# Designing a minibinder for bis(5'-nucleosyl)-tetraphosphatase

The target is the symmetrical bis(5'-nucleosyl)-tetraphosphatase of *Isachenkonia alkalipeptolytica*.

Target sequence: MIERIKSRLKKRQPYGRYQHTLGVVKAACDLAEHYGISVDKARLAALLHDYAKDLTEHELKKYIEVHKLEVDQSLYETYELLHGVVGAHMAKTEFGIHDEEILQAIRYHTTGRLHMEPLEKIIYLSDFIEENRNYPGVEALRKLAYEDLDKGLLQGFNNTIRFLLATDKVIHCNTVKARNQRLKDLAKK

Starting binder: MDEVWFFLAMYARFGGDNDDGLLRYLMRHSEEARELLESLRKSGEKLDPKAEKILERFEKRARQ

In silico complex, binder last:
């Protein structure tokens, strides 16, 4: 299965995105091992998290309509975020993946959500810290990720919101809710 | 350069095609954006194709 997925990704993804995908796989597997979460599930979710990333807005929306996928209006209108929902469905239909932990980790890697499972936290955060990331502050975020998933996630969500504000983009309510839940959960520790 | 670099990295994850918001941001921070772009070209680092398109639009607009 893994080799079939990698072969399909090489055909679909530009070289740079494929290298990013492999980086996310490594980061997700390392975090999963560190936190005692299934490495095999982390590998699959990471491999497939951007499976629908290269689809156009038209292709994404057509897929949602044809397959009757449940998508809230705010998400539907923010096409840049639709590859999570579409990619999760493609993981099920093209590769026979029915494990809800894996599917939810793919689906919500674009927005986060309330009550994130550990695998969802790992996949969201791995995209920020994978080995090909070189932006200032990435090493500090890597350290935070291994200290505590919620600390890493809070910073990751803060980074996302800063970007969205600076570039005049919609902030999906799930991102706000997920960020605020990390803040509240850390205060209880 | 720090924040411009960071936002280019976030663009690969959260950005859309022909992202006017990122272009406006780059124009507001054009000196830093230009310096970073020159650094990336010297290093030979390749970016997400969508990010490269926005950088091309930035350069075209910045020449004016």
């Amino acid at each position: 299965m893994i080799e079939r997925i990698k072969s399909r990704l090489k055909k679909r993804q530009p070289y740079g995105r494929y290298q990013h995908t492999l980086g996310v796989v490594k980061a997700a597997c390392d975090l999963a091992e560190h936190y005692g979460i299934s490495v095999d599930k982390a590998r699959l979710a990471a491999l497939l998290h951007d499976y629908a990333k290269d689809l156009t807005e038209h292709e994404l929306k057509k897929y949602i309509e044809v397959h009757k996928l449940e998508v809230d209006q705010s998400l539907y209108e923010t096409y840049e975020l639709l590859h999570g929902v579409v990619g999760a469905h493609m993981a099920k239909t093209e590769f026979g993946i029915h494990d809800e932990e894996i599917l939810q980790a793919i689906r919500y890697h674009t927005t986060g959500r309330l009550h994130m499972e550990p695998l969802e936290k790992i996949i969201y955060l791995s995209d920020f810290i994978e080995e090909n990331r070189n932006y200032p502050g990435v090493e500090a975020l890597r350290k935070l990720a291994y200290e505590d998933l919620d600390k890493g996630l809070l910073q990751g969500f803060n980074n996302t919101i800063r970007f969205l504000l600076a570039t005049d983009k919609v902030i999906h309510c799930n991102t706000v809710k997920a960020r605020n839940q990390r803040l509240k959960d850390l205060a209880k520790k | 350069m720090d924040e411009v670099w960071f936002f280019l990295a976030m663009y690969a994850r959260f950005g859309g095609d022909n992202d006017d918001g990122l272009l406006r941001y780059l124009m507001r921070h054009s000196e830093e954006a230009r310096e970073l772009l020159e650094s990336l070209r010297k290093s030979g680092e390749k970016l997400d194709p969508k990010a490269e398109k926005i950088l091309e639009r930035f350069e075209k607009r910045a020449r004016q």

Every structure and outcome here is a computed prediction, with no measurement behind it.

## Helix 2 and the loop before it

Would ordering Asp17→Val/Tyr25→Ile give me a better binder than I have now? No, it is predicted to be worse. The binder's loop residue Asp17 makes a backbone hydrogen bond to target Tyr79, and its Tyr25, in helix 2, rests on target Ala166. The variant cannot be placed reliably on the target, and neither change can be blamed alone.

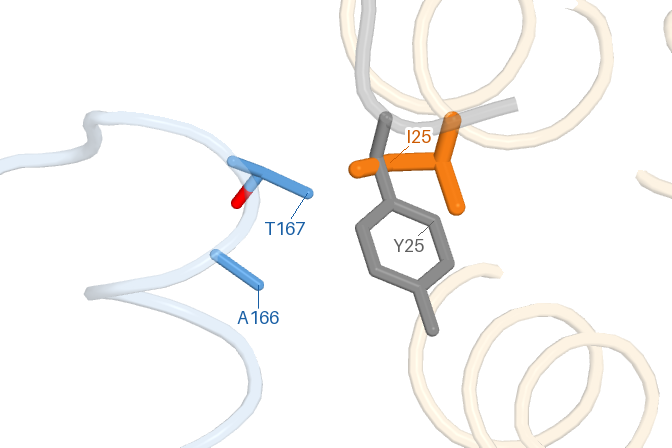
Tyr25→Ile near target Ala166 and Thr167, with the old side chain gray, the new one orange and target residues blue. The close-ups each come from a single predicted structure, whose polar contacts are dashed; some don't hold up in repeat predictions, and the text doesn't count them.

Were the binder to carry Leu22→Met, how would it fare? Likely better than the parent sequence. Both side chains reach from helix 2 to target Thr167, but flexible methionine may fit more comfortably. Binder Met10 and Tyr25 gain contacts with target Thr160 and Thr167, respectively, while some helix 1 packing is lost. Met22 joins the parent sequence.

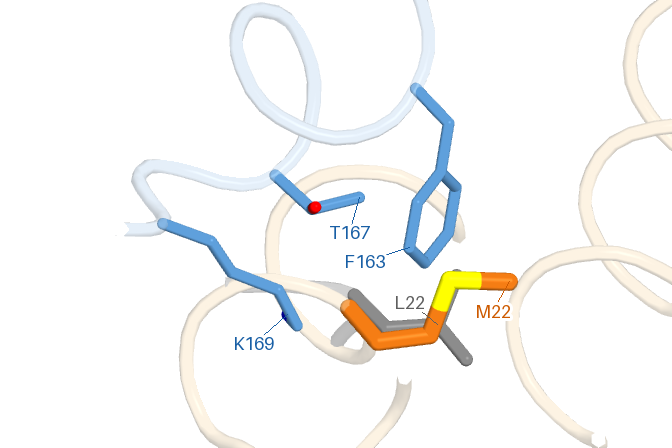
Leu22→Met beside target Phe163, Thr167 and Lys169.

## Along helices 1 and 2

Does Phe6→Ile/Tyr11→Val improve binding over the parent sequence? No, predicted binding declines sharply. In helix 1, Phe6 lies against target Phe128, Tyr135 and Asn159, and Tyr11 against target Phe163. The variant finds no convincing placement. Its smaller, beta-branched residues may cover this aromatic surface poorly or weaken the helix, though their effects cannot be separated.

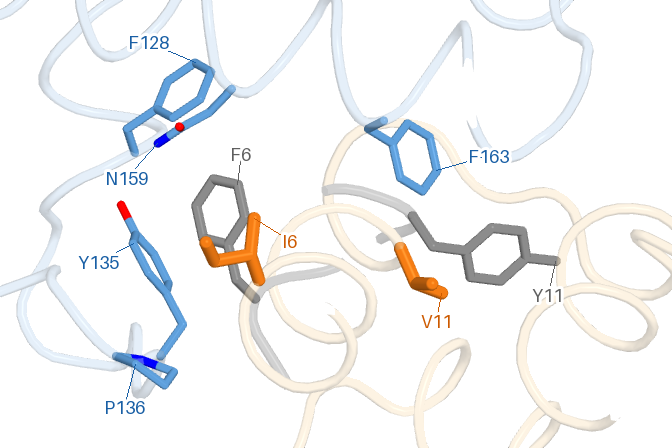
Phe6→Ile/Tyr11→Val with target Phe128, Tyr135, Pro136, Asn159 and Phe163.

How should Phe6→Met rank against the parent sequence? Level with it in predicted binding. Methionine keeps target Tyr135 and Asn159 but loses Phe128, while binder Ala9 settles against target Arg133. A flexible hydrophobic chain apparently can substitute for this ring.

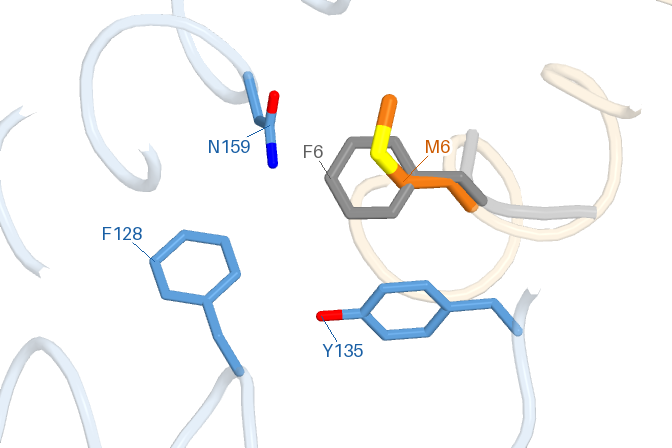
Phe6→Met among target Phe128, Tyr135 and Asn159.

Would Asp2→Glu give me a better binder? No, the prediction is for an equivalent one. Either acidic residue, in the loop before helix 1, leans on target Pro136, so the extra length seems to add nothing.

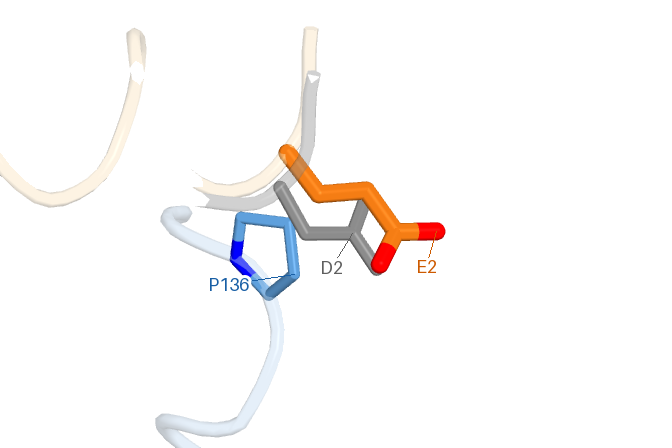
Asp2→Glu next to target Pro136.

If the binder carried Arg24→Trp, how would it fare? Likely worse than the parent sequence. Arg24 in helix 2 forms a salt bridge with target Asp168, whereas tryptophan makes no lasting target contact. Losing that charge pair is the probable cost.

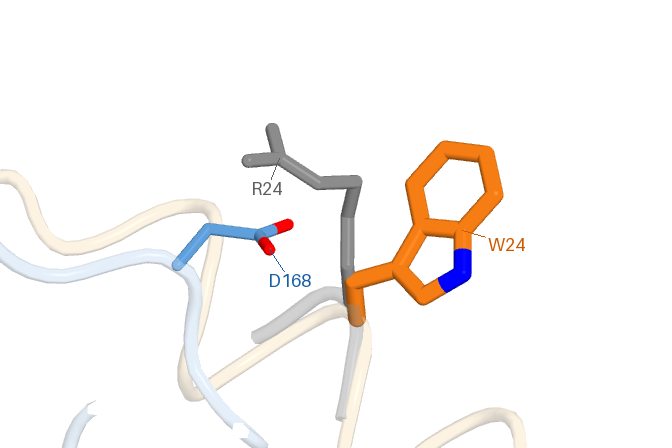
Arg24→Trp with target Asp168.

Does the Trp5→Phe variant have improved binding? No, predicted binding is on a par. Both rings extend from helix 1 onto the target loop of Asn134, Tyr135 and Pro136, suggesting that the smaller ring covers it adequately.

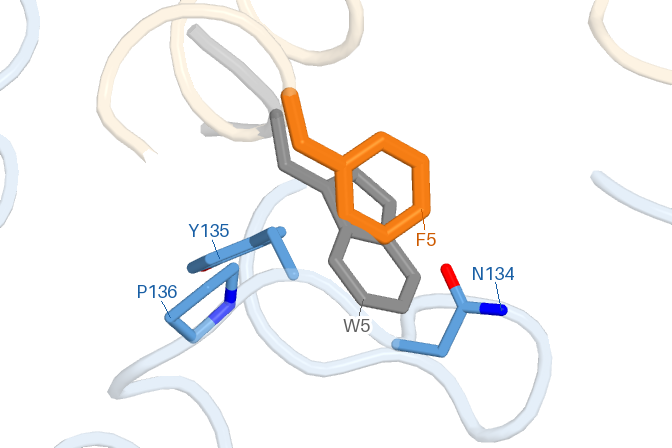
Trp5→Phe beside target Asn134, Tyr135 and Pro136.

Where should Ala9→Gly rank against the parent sequence? Above it in predicted binding. Ala9 in helix 1 grazes target Arg133 and Tyr135, and glycine grazes only Tyr135. Binder Phe6 now reaches target Arg162, and binder Met10 trades target Thr160 for Tyr135 and Asn159. Binder Ala12 loses its backbone hydrogen bond to target Lys53, and binder Tyr25 leaves target Thr167.

Glycine usually destabilizes helices, but removing the methyl group may let this one seat better. Gly9 is carried forward with Met22.

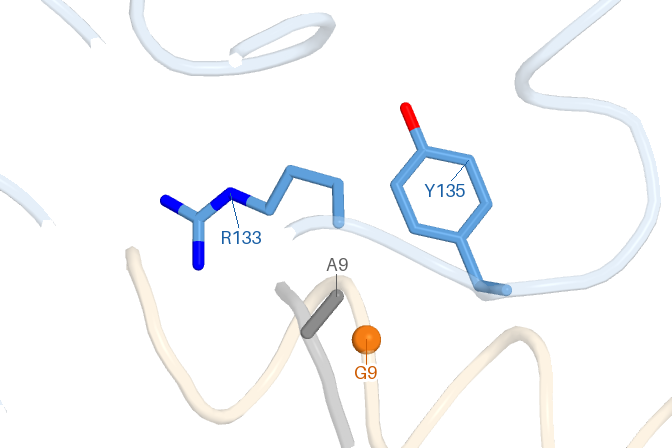
Ala9→Gly near target Arg133 and Tyr135.

## The loops and helix 4

Would ordering Asp48→Thr get me a better binder? No, an equivalent one is expected. This loop aspartate pairs with target Arg17 in the starting design, but it has no stable target partner in the parent sequence, and threonine finds none either.

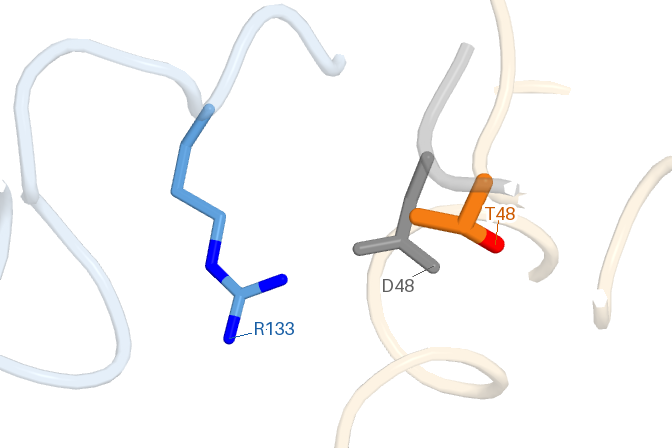
Asp48→Thr with target Arg133.

How would a binder carrying Lys50→Gly fare? Likely on par with the parent sequence. Lys50 in helix 4 only brushes target Lys53, and glycine makes no persistent contact, so there seems little to lose.

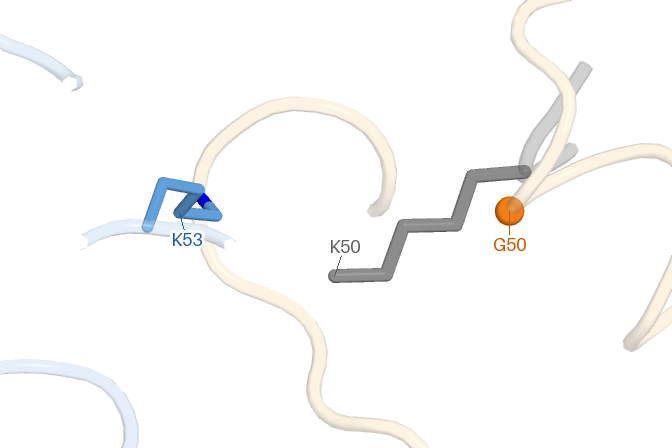
Lys50→Gly near target Lys53.

Does binding improve with Asp19→Asn? No, it is predicted to stay about the same. Neutralizing this loop residue reduces its salt bridge with target Lys169 to a faint touch. Helix 1 contacts also shift: binder Ala12 regains its hydrogen bond to target Lys53, while binder Arg13 loses target Tyr124. The salt bridge appears dispensable.

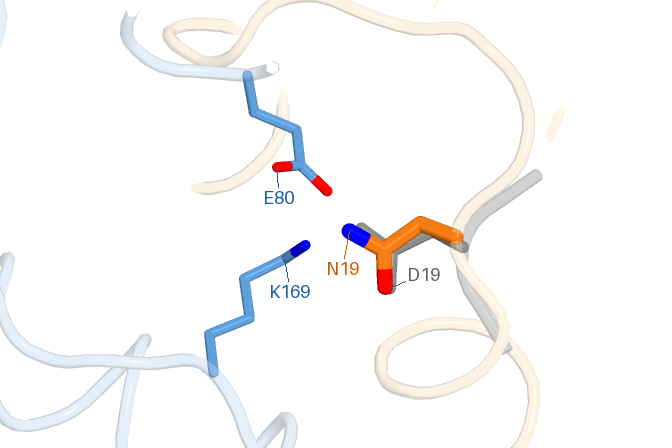
Asp19→Asn with target Glu80 and Lys169.

## Helix 1 and the rim of the interface

How should Phe7→Trp rank against the parent sequence? Far below it in predicted binding. Phe7 in helix 1 sits against target Arg162, Phe163 and Ala166. Tryptophan loses Ala166, while binder Phe6 and Met10 lose target Arg162 and Tyr135, respectively. Those last contacts arrived with Gly9, so the larger ring may be disturbing how the helix sits.

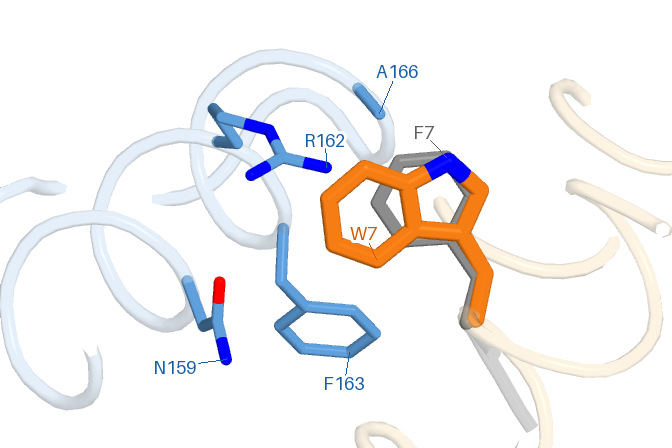
Phe7→Trp among target Asn159, Arg162, Phe163 and Ala166.

Would Leu47→Tyr give me a better binder? No, a worse one is predicted. Either loop residue only skims target Asn134, which explains little. The effect may be indirect: binder Glu45 loses its hydrogen bond to that asparagine, and binder Trp5 and Arg13 lose packing against target Tyr135 and Tyr124, respectively.

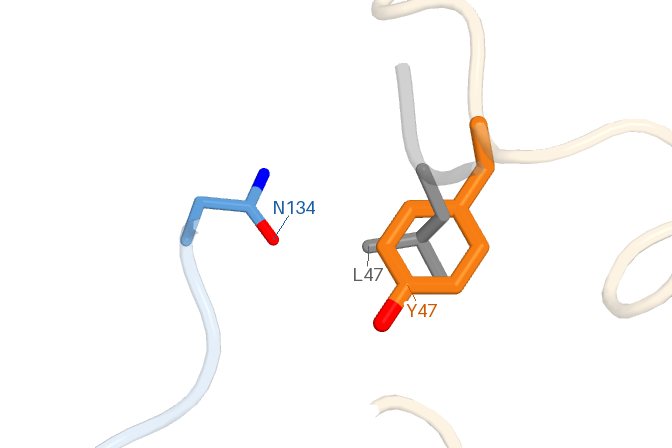
Leu47→Tyr beside target Asn134.

Were the binder to carry Phe7→Val/Phe14→Arg, how would it do? Likely about as well as the parent sequence. Both helix 1 positions keep target Phe163, but valine gives up target Arg162 and Ala166, and arginine gives up target Phe128 and Thr160. Target Lys53 gains a backbone hydrogen bond from binder Arg14 and a salt bridge with binder Asp17, while losing its bond to binder Arg13. New polar contacts may offset the lost packing.

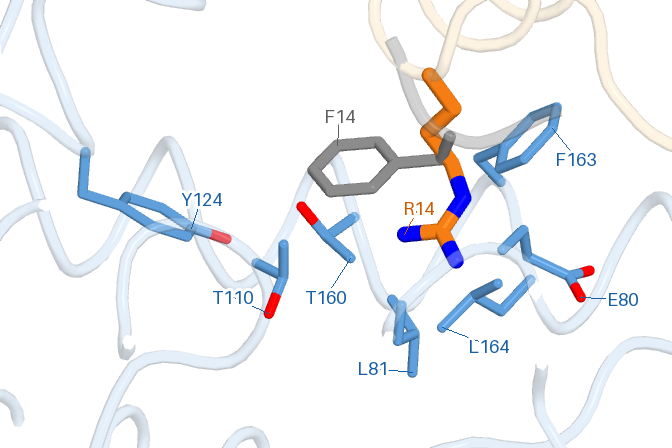
Phe14→Arg with target residues including Glu80, Tyr124, Thr160 and Phe163.

Is binding improved in the Lys50→Met variant? No, modelled binding is comparable. From helix 4, methionine lightly touches target Lys53, as lysine does, and also target Arg17. Binder Asp48 gains a salt bridge with target Arg133, without evident benefit.

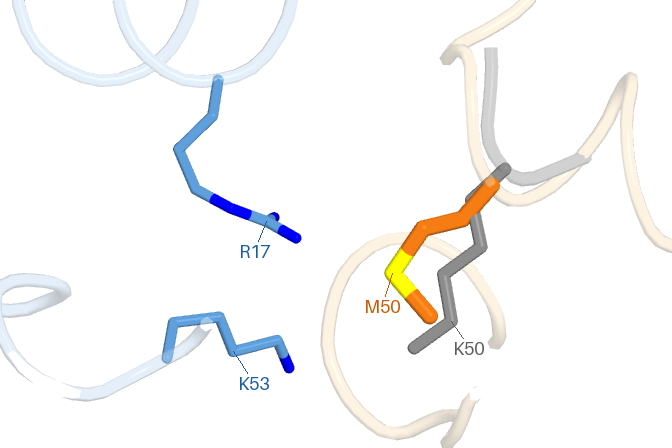
Lys50→Met near target Arg17 and Lys53.

Where does Trp5→Met rank against the parent sequence? Level with it, by prediction. Trp5 hydrogen-bonds to target Asn134 and covers that loop through Pro136, while methionine retains only Pro136. Binder Arg28 gains a salt bridge with target Asp168, which may compensate.

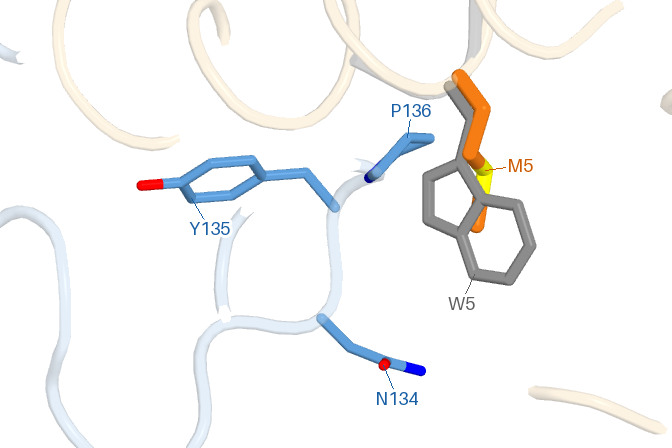
Trp5→Met with target Asn134, Tyr135 and Pro136.

Would ordering Phe7→Gln/Glu45→Ile give me a better binder? Yes, a better one is predicted. Gln7 only brushes target Arg162, Phe163 and Ala166, where phenylalanine packs, and loop residue Ile45 replaces a hydrogen bond to target Asn134 with a glancing contact. These losses do not explain the gain, though a new salt bridge from binder Arg28 to target Asp168 may contribute. Neither change can take the credit alone, and both enter the parent sequence.

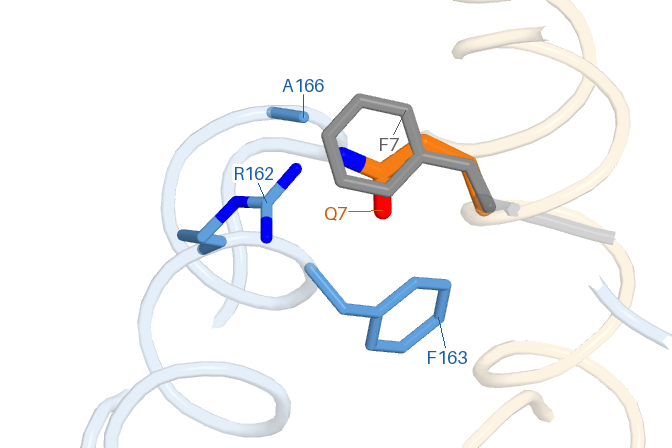
Phe7→Gln beside target Arg162, Phe163 and Ala166.

How would the binder fare with Glu3→Arg/Phe6→Arg? Likely worse than the parent sequence. In helix 1, Glu3 pairs with target Arg162, whereas Arg3 finds no steady partner. Position 6 exchanges target Tyr135, Asn159 and Arg162 for Pro136, and binder Arg28 loses its salt bridge. Added positive charge near target Arg162 is plausibly unfavorable, although either change could be responsible.

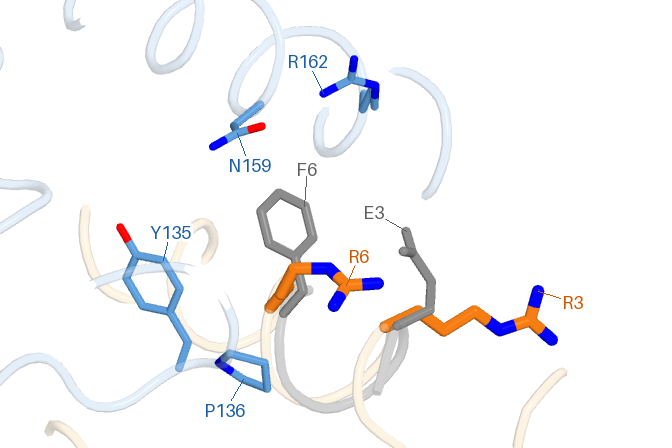
Glu3→Arg/Phe6→Arg with target Tyr135, Pro136, Asn159 and Arg162.

## The whole interface

The best design carries Phe7→Gln/Ala9→Gly/Leu22→Met/Glu45→Ile and is predicted to bind far better than the starting binder, with a confidently modelled interface.

Final binder: MDEVWFQLGMYARFGGDNDDGMLRYLMRHSEEARELLESLRKSGIKLDPKAEKILERFEKRARQ

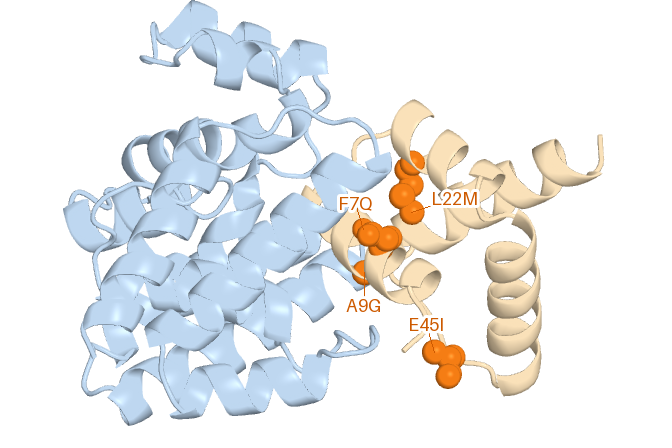
The final complex, with the target pale blue, the binder pale orange and side chains that differ from the start as orange spheres.

The predictions favor a first helix that lays hydrophobic side chains, here Phe6, Met10, Tyr11 and Phe14, across target Phe128, Tyr135 and Phe163. Methionine also serves at binder position 6, and position 5 accepts tryptophan, phenylalanine or methionine against target Pro136. Glycine is preferred to alanine at binder position 9, and methionine to leucine at 22. Position 7 need not be aromatic, at least alongside the accompanying changes.

Around this patch, the favored design pairs opposite charges: binder Glu3 with target Arg162, binder Arg24 and Arg28 with target Asp168, and binder Arg13, never itself varied, with target Asp127. Binder positions 2, 19, 48 and 50 tolerate the replacements tried.

The predictions argue against tryptophan at binder position 7 or 24 and tyrosine at 47. They also disfavor arginines together at 3 and 6, and beta-branched residues together at 6 and 11 or at 17 and 25.